# Substitutions in a nanobody directed at ribosomal protein bS6

The target is small ribosomal subunit protein bS6 from Nitrospirota: MNIYENVVILNASLPDEEINSSVSKITDIIINAGGEVIAAEMWGRRKLSYEIQKQNKGFYAMLIFKAPPPTVKKLEDFYKVLDSVIKYMVIKLDPKQVKHLEKPQTSEAEAAPPQTSETEPAPPQTGEAEPAPMEA

The starting binder is a 120-residue nanobody: EVQLVESGGGLVQPGGSLRLSCTTSTSLFRLLAMGWYRQAPGKQRELVASISIAGSTNYADSMKGRFTISRDNARNTVFLEMNNLTTEDTAVYYCNAEQLRSRRYAESYWGQGTQVTVSS

Structure prediction before any mutation:
Amino acid sequence: MNIYENVVILNASLPDEEINSSVSKITDIIINAGGEVIAAEMWGRRKLSYEIQKQNKGFYAMLIFKAPPPTVKKLEDFYKVLDSVIKYMVIKLDPKQVKHLEKPQTSEAEAAPPQTSETEPAPPQTGEAEPAPMEA
Amino acid sequence: EVQLVESGGGLVQPGGSLRLSCTTSTSLFRLLAMGWYRQAPGKQRELVASISIAGSTNYADSMKGRFTISRDNARNTVFLEMNNLTTEDTAVYYCNAEQLRSRRYAESYWGQGTQVTVSS
Repeated sequence: MNIYENVVILNASLPDEEINSSVSKITDIIINAGGEVIAAEMWGRRKLSYEIQKQNKGFYAMLIFKAPPPTVKKLEDFYKVLDSVIKYMVIKLDPKQVKHLEKPQTSEAEAAPPQTSETEPAPPQTGEAEPAPMEA
Repeated sequence: EVQLVESGGGLVQPGGSLRLSCTTSTSLFRLLAMGWYRQAPGKQRELVASISIAGSTNYADSMKGRFTISRDNARNTVFLEMNNLTTEDTAVYYCNAEQLRSRRYAESYWGQGTQVTVSS
């Protein structure tokens, strides 16, 4: 079992339902290969650093998963035929890079070890900043 | 958007049990961290239990041993089993889902709440 980071860029013109369905299919491949998803970040629609397939925006999703090595080829083969995927990258991580992601995030998406409570009367968020590592 | 529908609340006698359910139709359910919160009249909303994408659970200290959170990813449902209820457990219980948008920011989605009333 290895731990991988998988960044997928999906066609941002698709409805959210279709984007979500594509991410669910990716997840199914991981699970059916005997893996598990450890963390997921839906970065959302963002400007591409360069144009891909005549698109200047993509929908970014990042998954961290643990799976047997053959899983990566299955994913990459799937990405090559899935029309909704415009770019992907799968990187093997070493255990130090993901150690803090094994703890549950409660309350507020915090970093690694949290269990603060929350609640939020915080204002609803629509913008996004993409930040450094999360959680505690 | 993620829509959450709670059910299973109601009136129960002290010492009784209830099972709350929260269902969503999003195909991304297994990629959401799920939780239950409650708010009693005049109090702030407080965490009851949460469950991570990988199934790790966390409970507020006062709920340990009496409440159990679980998830069924095949049915897009999270549950809260509540046992040995007392009048202090009377509150509106809310289902929560968190979708991480970056390493430091998550969007929270909330259900409408289901009332739990413990009284003789």

Residues are numbered sequentially along each chain, not by an antibody numbering scheme. All structures and binding effects described here are predicted by computation, not measured.

The site spans a helix and neighbouring strands of the target. In the starting model, the binder's CDR1 lies against the helix: L28 touches target N20 and V23 as well as strand residue M42, while R30 rests on T27 and I31 and forms a salt bridge with D28. Binder L31 covers target V37, A40 and L63, and I53 in CDR2 meets V37 and A39. In CDR3, binder residues 99 to 101 run beside target E41 and M42.

Each step is compared with the baseline, the best design up to that point.

## Step 1: E107T

Binder E107, in CDR3, has no persistent contact with the target. If it became threonine, predicted binding would be compromised. The variant cannot be placed reliably, and contacts do not explain why. A β-branched residue may suit the loop poorly. E107 stays.

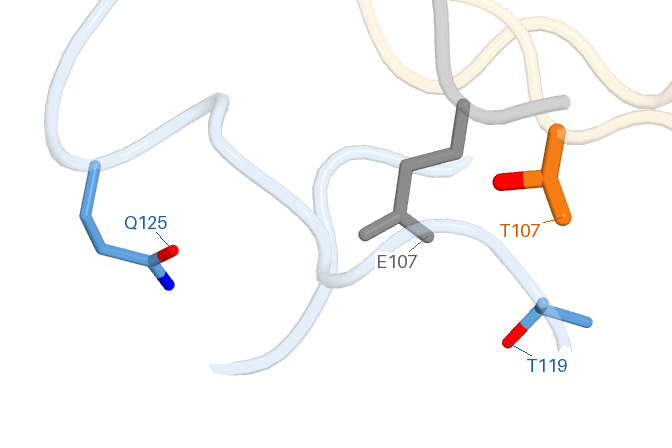
E107T near target T119 and Q125, with the old side chain gray, the new one orange and target residues blue. Only one of the repeated predictions is pictured each time, with dashes for its possible hydrogen bonds; the discussion ignores those that don't recur across predictions.

## Step 2: S102P

Binder S102, in CDR3, grazes target E41 and W43. The affinity of S102P is estimated to be far below the baseline's, and no dependable complex emerges. Proline restricts the backbone and removes its amide hydrogen, which could distort the adjacent residues that hydrogen-bond to target M42. Serine is retained.

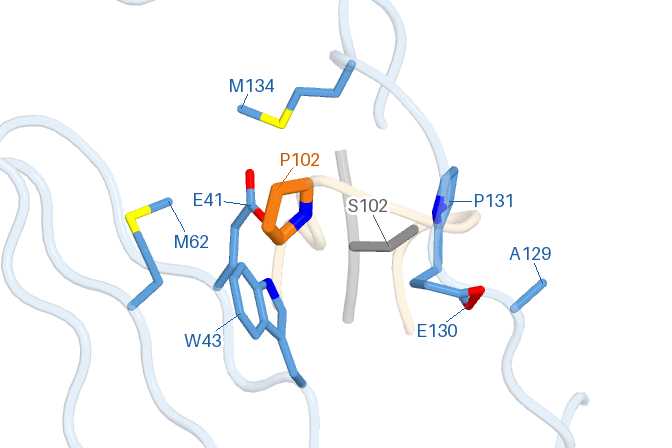
S102P laid onto the earlier pose, near target E41, W43 and M62.

## Step 3: R104W

Binder R104, also in CDR3, makes no lasting target contact. Should the binder carry R104W, its affinity is expected to fall sharply. The binding geometry becomes uncertain, with no lost contact to account for it. A bulky indole may be hard to accommodate here. The baseline stands.

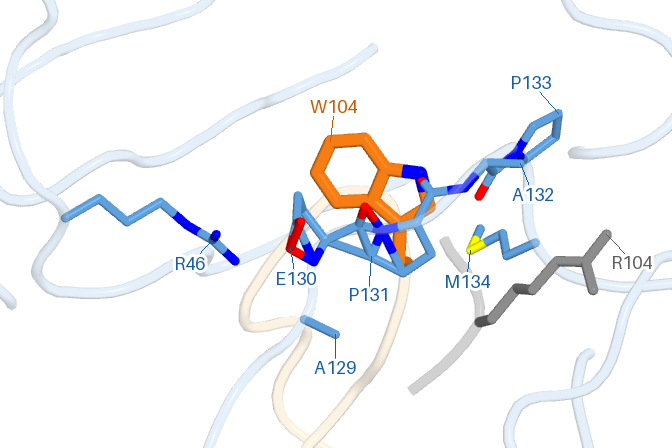
R104W laid onto the earlier pose, near target R46 and residues A129 to M134.

## Step 4: S27L/Y105F

Binder S27, in CDR1, forms a backbone hydrogen bond to target S24, while Y105 in CDR3 has no steady partner. The S27L/Y105F variant is predicted to bind much less tightly than the baseline, and its placement is unreliable. Both substitutions remove a hydroxyl, but their effects cannot be separated. Neither is kept.

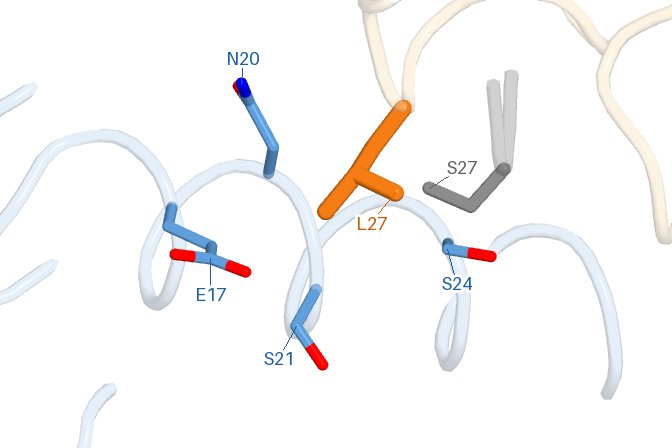
S27L beside target E17, N20, S21 and S24.

## Step 5: L28R

Binder L28, in CDR1, rests against target N20, V23 and M42. The model says L28R greatly weakens the interface, and it finds no convincing arrangement for the pair. Valine and methionine offer a nonpolar surface, where a charged group would probably lose hydration without compensation. Leucine remains.

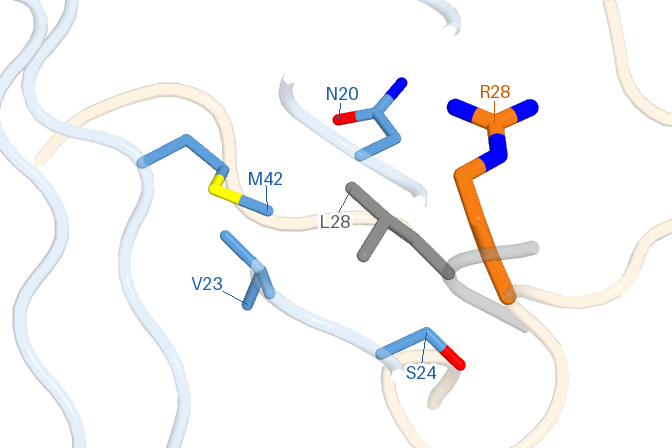
L28R among target N20, V23, S24 and M42.

## Step 6: A54P

Binder A54, in CDR2, only brushes target E36 and V37. If A54P were made, predicted binding would improve. The binder shifts, and the proline lies against target E36 and I38. Its ring plausibly adds nonpolar contact while stiffening the loop. A54P becomes the baseline.

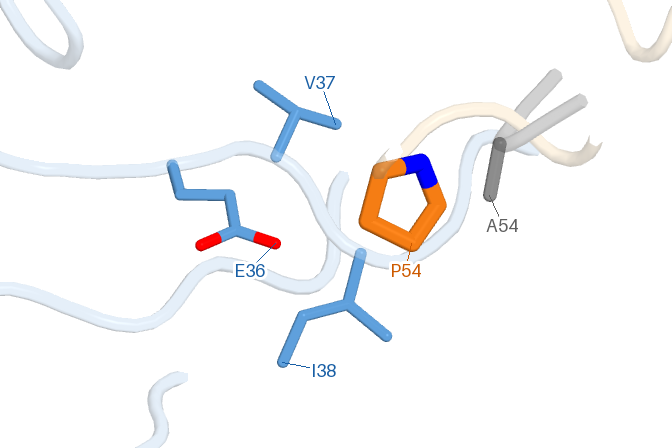
A54P beside target E36, V37 and I38.

## Step 7: P54G

Binder P54 now contacts target E36 and I38. The affinity of P54G is estimated to be much lower than the baseline's, and the complex is no longer well defined. Glycine offers no side chain and great backbone freedom. Alanine and glycine both trail proline, consistent with a benefit from packing, rigidity or both. P54 is kept.

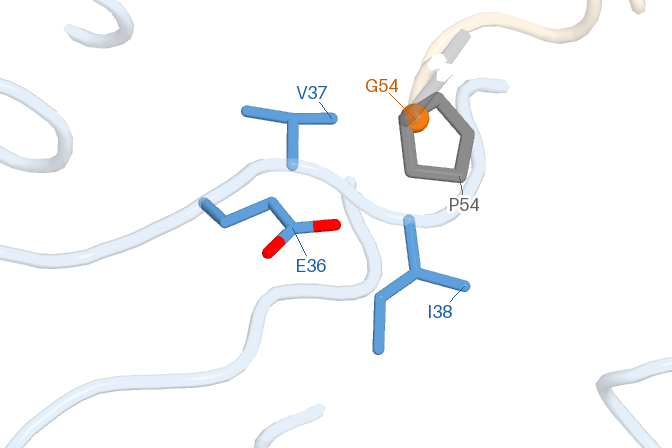
P54G laid onto the earlier pose, beside target E36, V37 and I38.

## Step 8: S27I/S56I

In the current baseline, binder S27 lightly touches target N20, S21 and S24, and S56 in CDR2 has no stable contact. Should the binder carry S27I/S56I, its predicted affinity rises substantially.

The pose changes, and I27 settles against target N20 and S24, while I56 still has no regular partner. Fuller packing on the helix is a plausible explanation, although neither substitution is tested alone. Hydrophobicity at 27 is no guarantee, since leucine fared badly in step 4 with a different partner and baseline. Both isoleucines are carried forward.

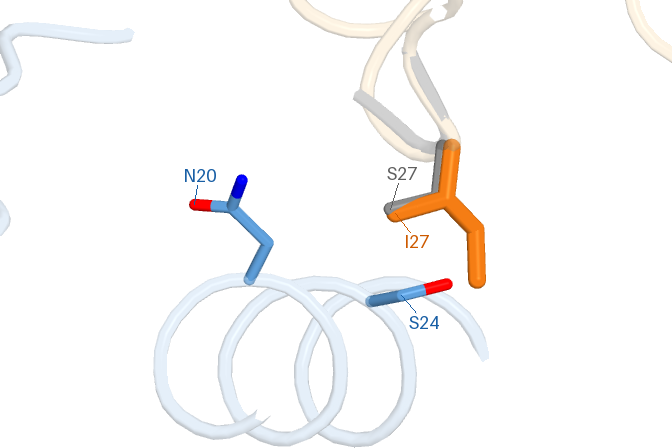
S27I beside target N20 and S24, with the old binder laid onto the new pose.

## Step 9: R101I

Binder R101, in CDR3, hydrogen-bonds to the backbone of target M42. The R101I variant is expected to bind less tightly than the baseline.

That bond disappears, and I101 only skims target M42, W43 and R46. As the binder moves, its S50 meets target T106 and its E98 hydrogen-bonds to the backbone of target S107. These gains apparently cannot replace a polar interaction that isoleucine's side chain is unable to make. R101 stays.

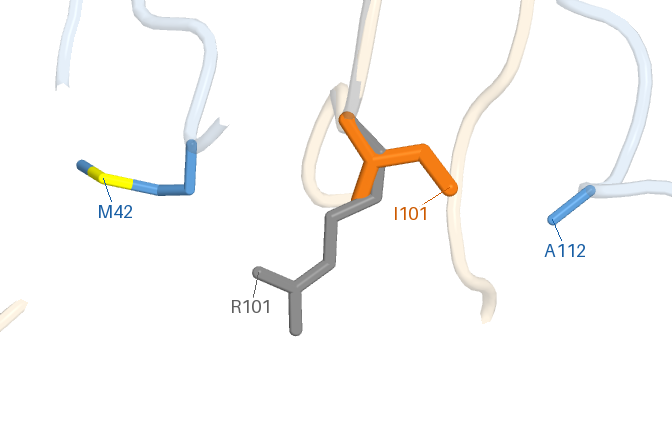
R101I near target M42 and A112, with the old binder laid onto the new pose.

## Step 10: A106G

Binder A106, in CDR3, has only glancing contact with P131 in the target's proline-rich tail. The model says A106G weakens the interface severely, leaving no trustworthy pose. So faint a contact hardly explains this, and added loop flexibility is a likelier cause. Alanine is retained.

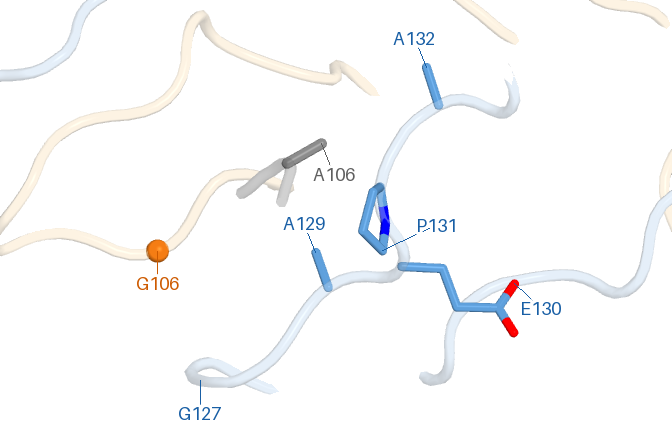
A106G laid onto the earlier pose, near target G127 and A129 to A132.

## Step 11: S50E/E107M

Neither binder S50 in CDR2 nor E107 in CDR3 touches the target consistently. If S50E/E107M were made, predicted binding would be badly compromised. The variant has no clear docking position, and the contacts suggest no cause. Both variants that replace E107 lose ground, but S50E may contribute here. Both substitutions are dropped.

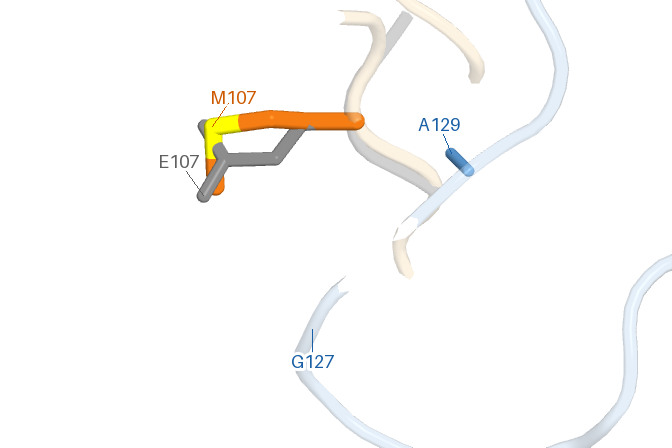
E107M laid onto the earlier pose, near target G127 and A129.

## Step 12: A106M

Binder A106 still lies at the edge of contact with target P131. The affinity of A106M is estimated to be lower than the baseline's.

Methionine reaches target Q105, but the binder shifts, and its R30 loses hydrogen bonds to target S24 and contact with I31. With step 10, this suggests that alanine restrains the loop without adding disruptive bulk. A106 stays.

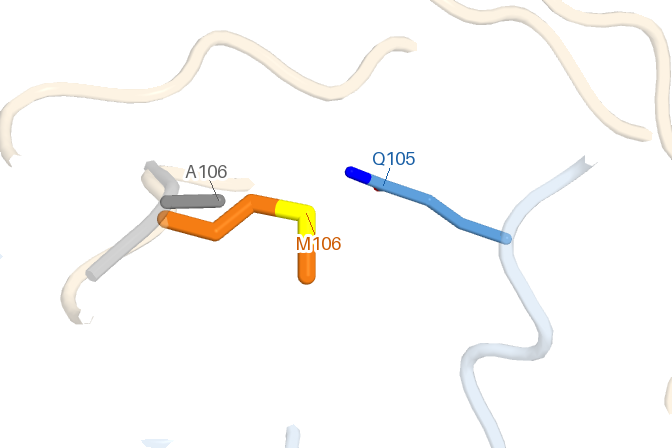
A106M beside target Q105, with the old binder laid onto the new pose.

## Step 13: L31T

Binder L31, in CDR1, covers target V37, A40 and L63. Should the binder carry L31T, its affinity is expected to fall.

Threonine reaches only A40. In the altered pose, binder R30 also gives up its hydrogen bonds to target S24 and its contact with T27. A shorter, more polar side chain probably leaves this hydrophobic patch underfilled. Leucine is kept.

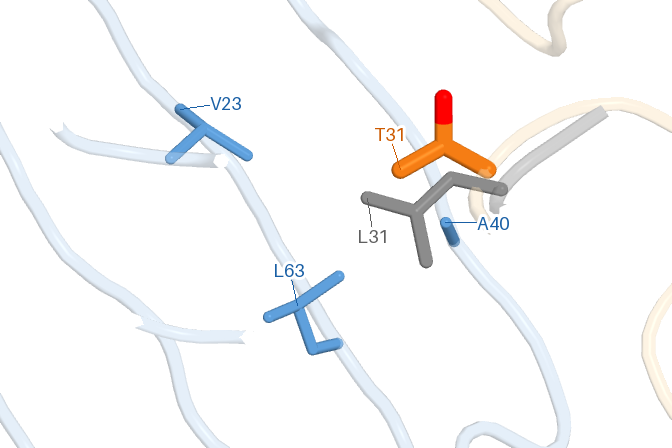
L31T near target V23, A40 and L63, with the old binder laid onto the new pose.

## Step 14: I27T/R104Y

Binder I27 sits on target N20 and S24, and in this baseline R104 contacts target P131. The I27T/R104Y variant is predicted to bind far less tightly.

The binder moves, T27 scarcely reaches N20 and S24, and Y104 finds no steady partner. Binder R30 again loses its hydrogen bonds to S24. Reduced helix packing could matter, as could a large aromatic at 104, echoing step 3. Neither can be singled out, and the baseline stands.

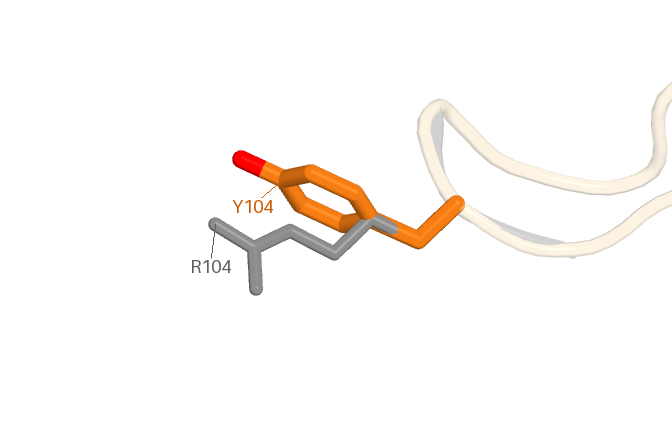
R104Y, with the old binder laid onto the new pose and no target residue close enough to draw.

## Step 15: L100R

Binder L100, in CDR3, lies against target E41 and shares a backbone-to-backbone hydrogen bond with M42. The model says L100R strengthens the interface.

Arginine preserves both interactions in a shifted pose. Its positive charge may complement acidic E41, although no salt bridge is seen. Binder R30 loses its hydrogen bonds to target S24 here too, so that loss alone need not make a design worse. L100R joins the baseline.

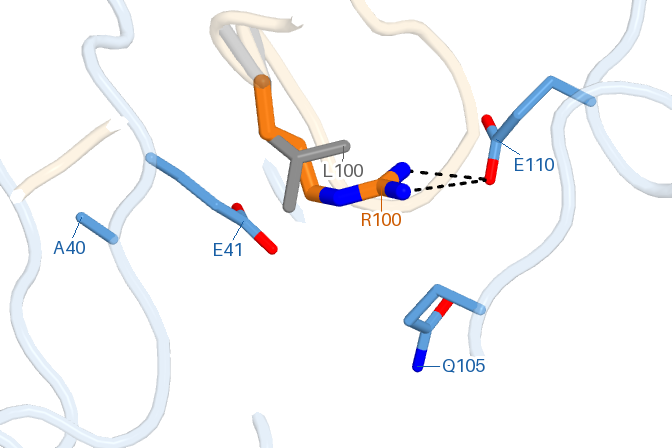
L100R near target A40, E41, Q105 and E110, with the old binder laid onto the new pose.

## Step 16: I27Q/R104H

Binder I27 now contacts target N20, S21 and S24, while R104 grazes target E110 and A111. If I27Q/R104H were made, predicted binding would be essentially unchanged.

The pose adjusts, with Q27 resting on target S21 and hydrogen-bonding to the backbone of E17. H104 has no lasting contact. The polar bond may offset reduced packing, though the substitutions could also mask each other. The baseline is retained.

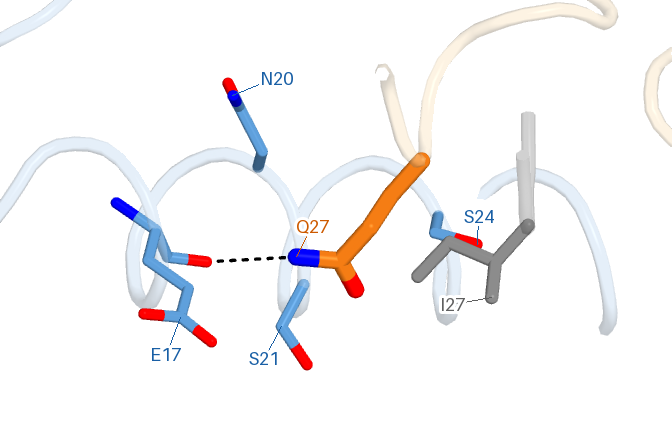
I27Q beside target E17, N20, S21 and S24.

## The resulting design

The best design is S27I/A54P/S56I/L100R: EVQLVESGGGLVQPGGSLRLSCTTSTILFRLLAMGWYRQAPGKQRELVASISIPGITNYADSMKGRFTISRDNARNTVFLEMNNLTTEDTAVYYCNAEQRRSRRYAESYWGQGTQVTVSS

It is predicted to bind far better than the starting nanobody, and its interface is modelled with confidence.

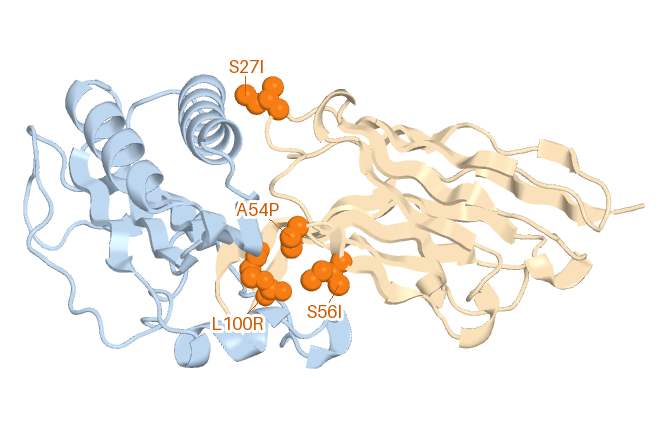
The final complex, with the target pale blue, the binder pale orange and the side chains that differ from the start as orange spheres.

## What the target wants

The predictions favor nonpolar coverage of the helix and adjacent strands. Binder L28 lies on target N20, V23 and S24, L31 covers V37, A40 and L63, and I53 spans V37 to A40. Proline is preferred at binder position 54, against target E36 and I38. Position 27 does well with isoleucine or glutamine against the helix, though each was tested only in a pair. Binder R30 rests on target T27, and its hydrogen bonds to S24 appear dispensable.

Around target E41 and M42, the predictions favor hydrogen bonding and positive charge. Binder Q99 contacts M42, R100 lies on E41 while pairing with the M42 backbone, and R101 bonds to that backbone too. Binder E98 and Y105 add peripheral contacts with target S107 and P114.

The predictions argue against arginine at binder position 28, a short polar residue at 31, glycine at 54 or 106, methionine at 106, isoleucine at 101, proline at 102 and tryptophan at 104. They also favor keeping E107, a reminder that a CDR3 residue can matter without steadily touching the target.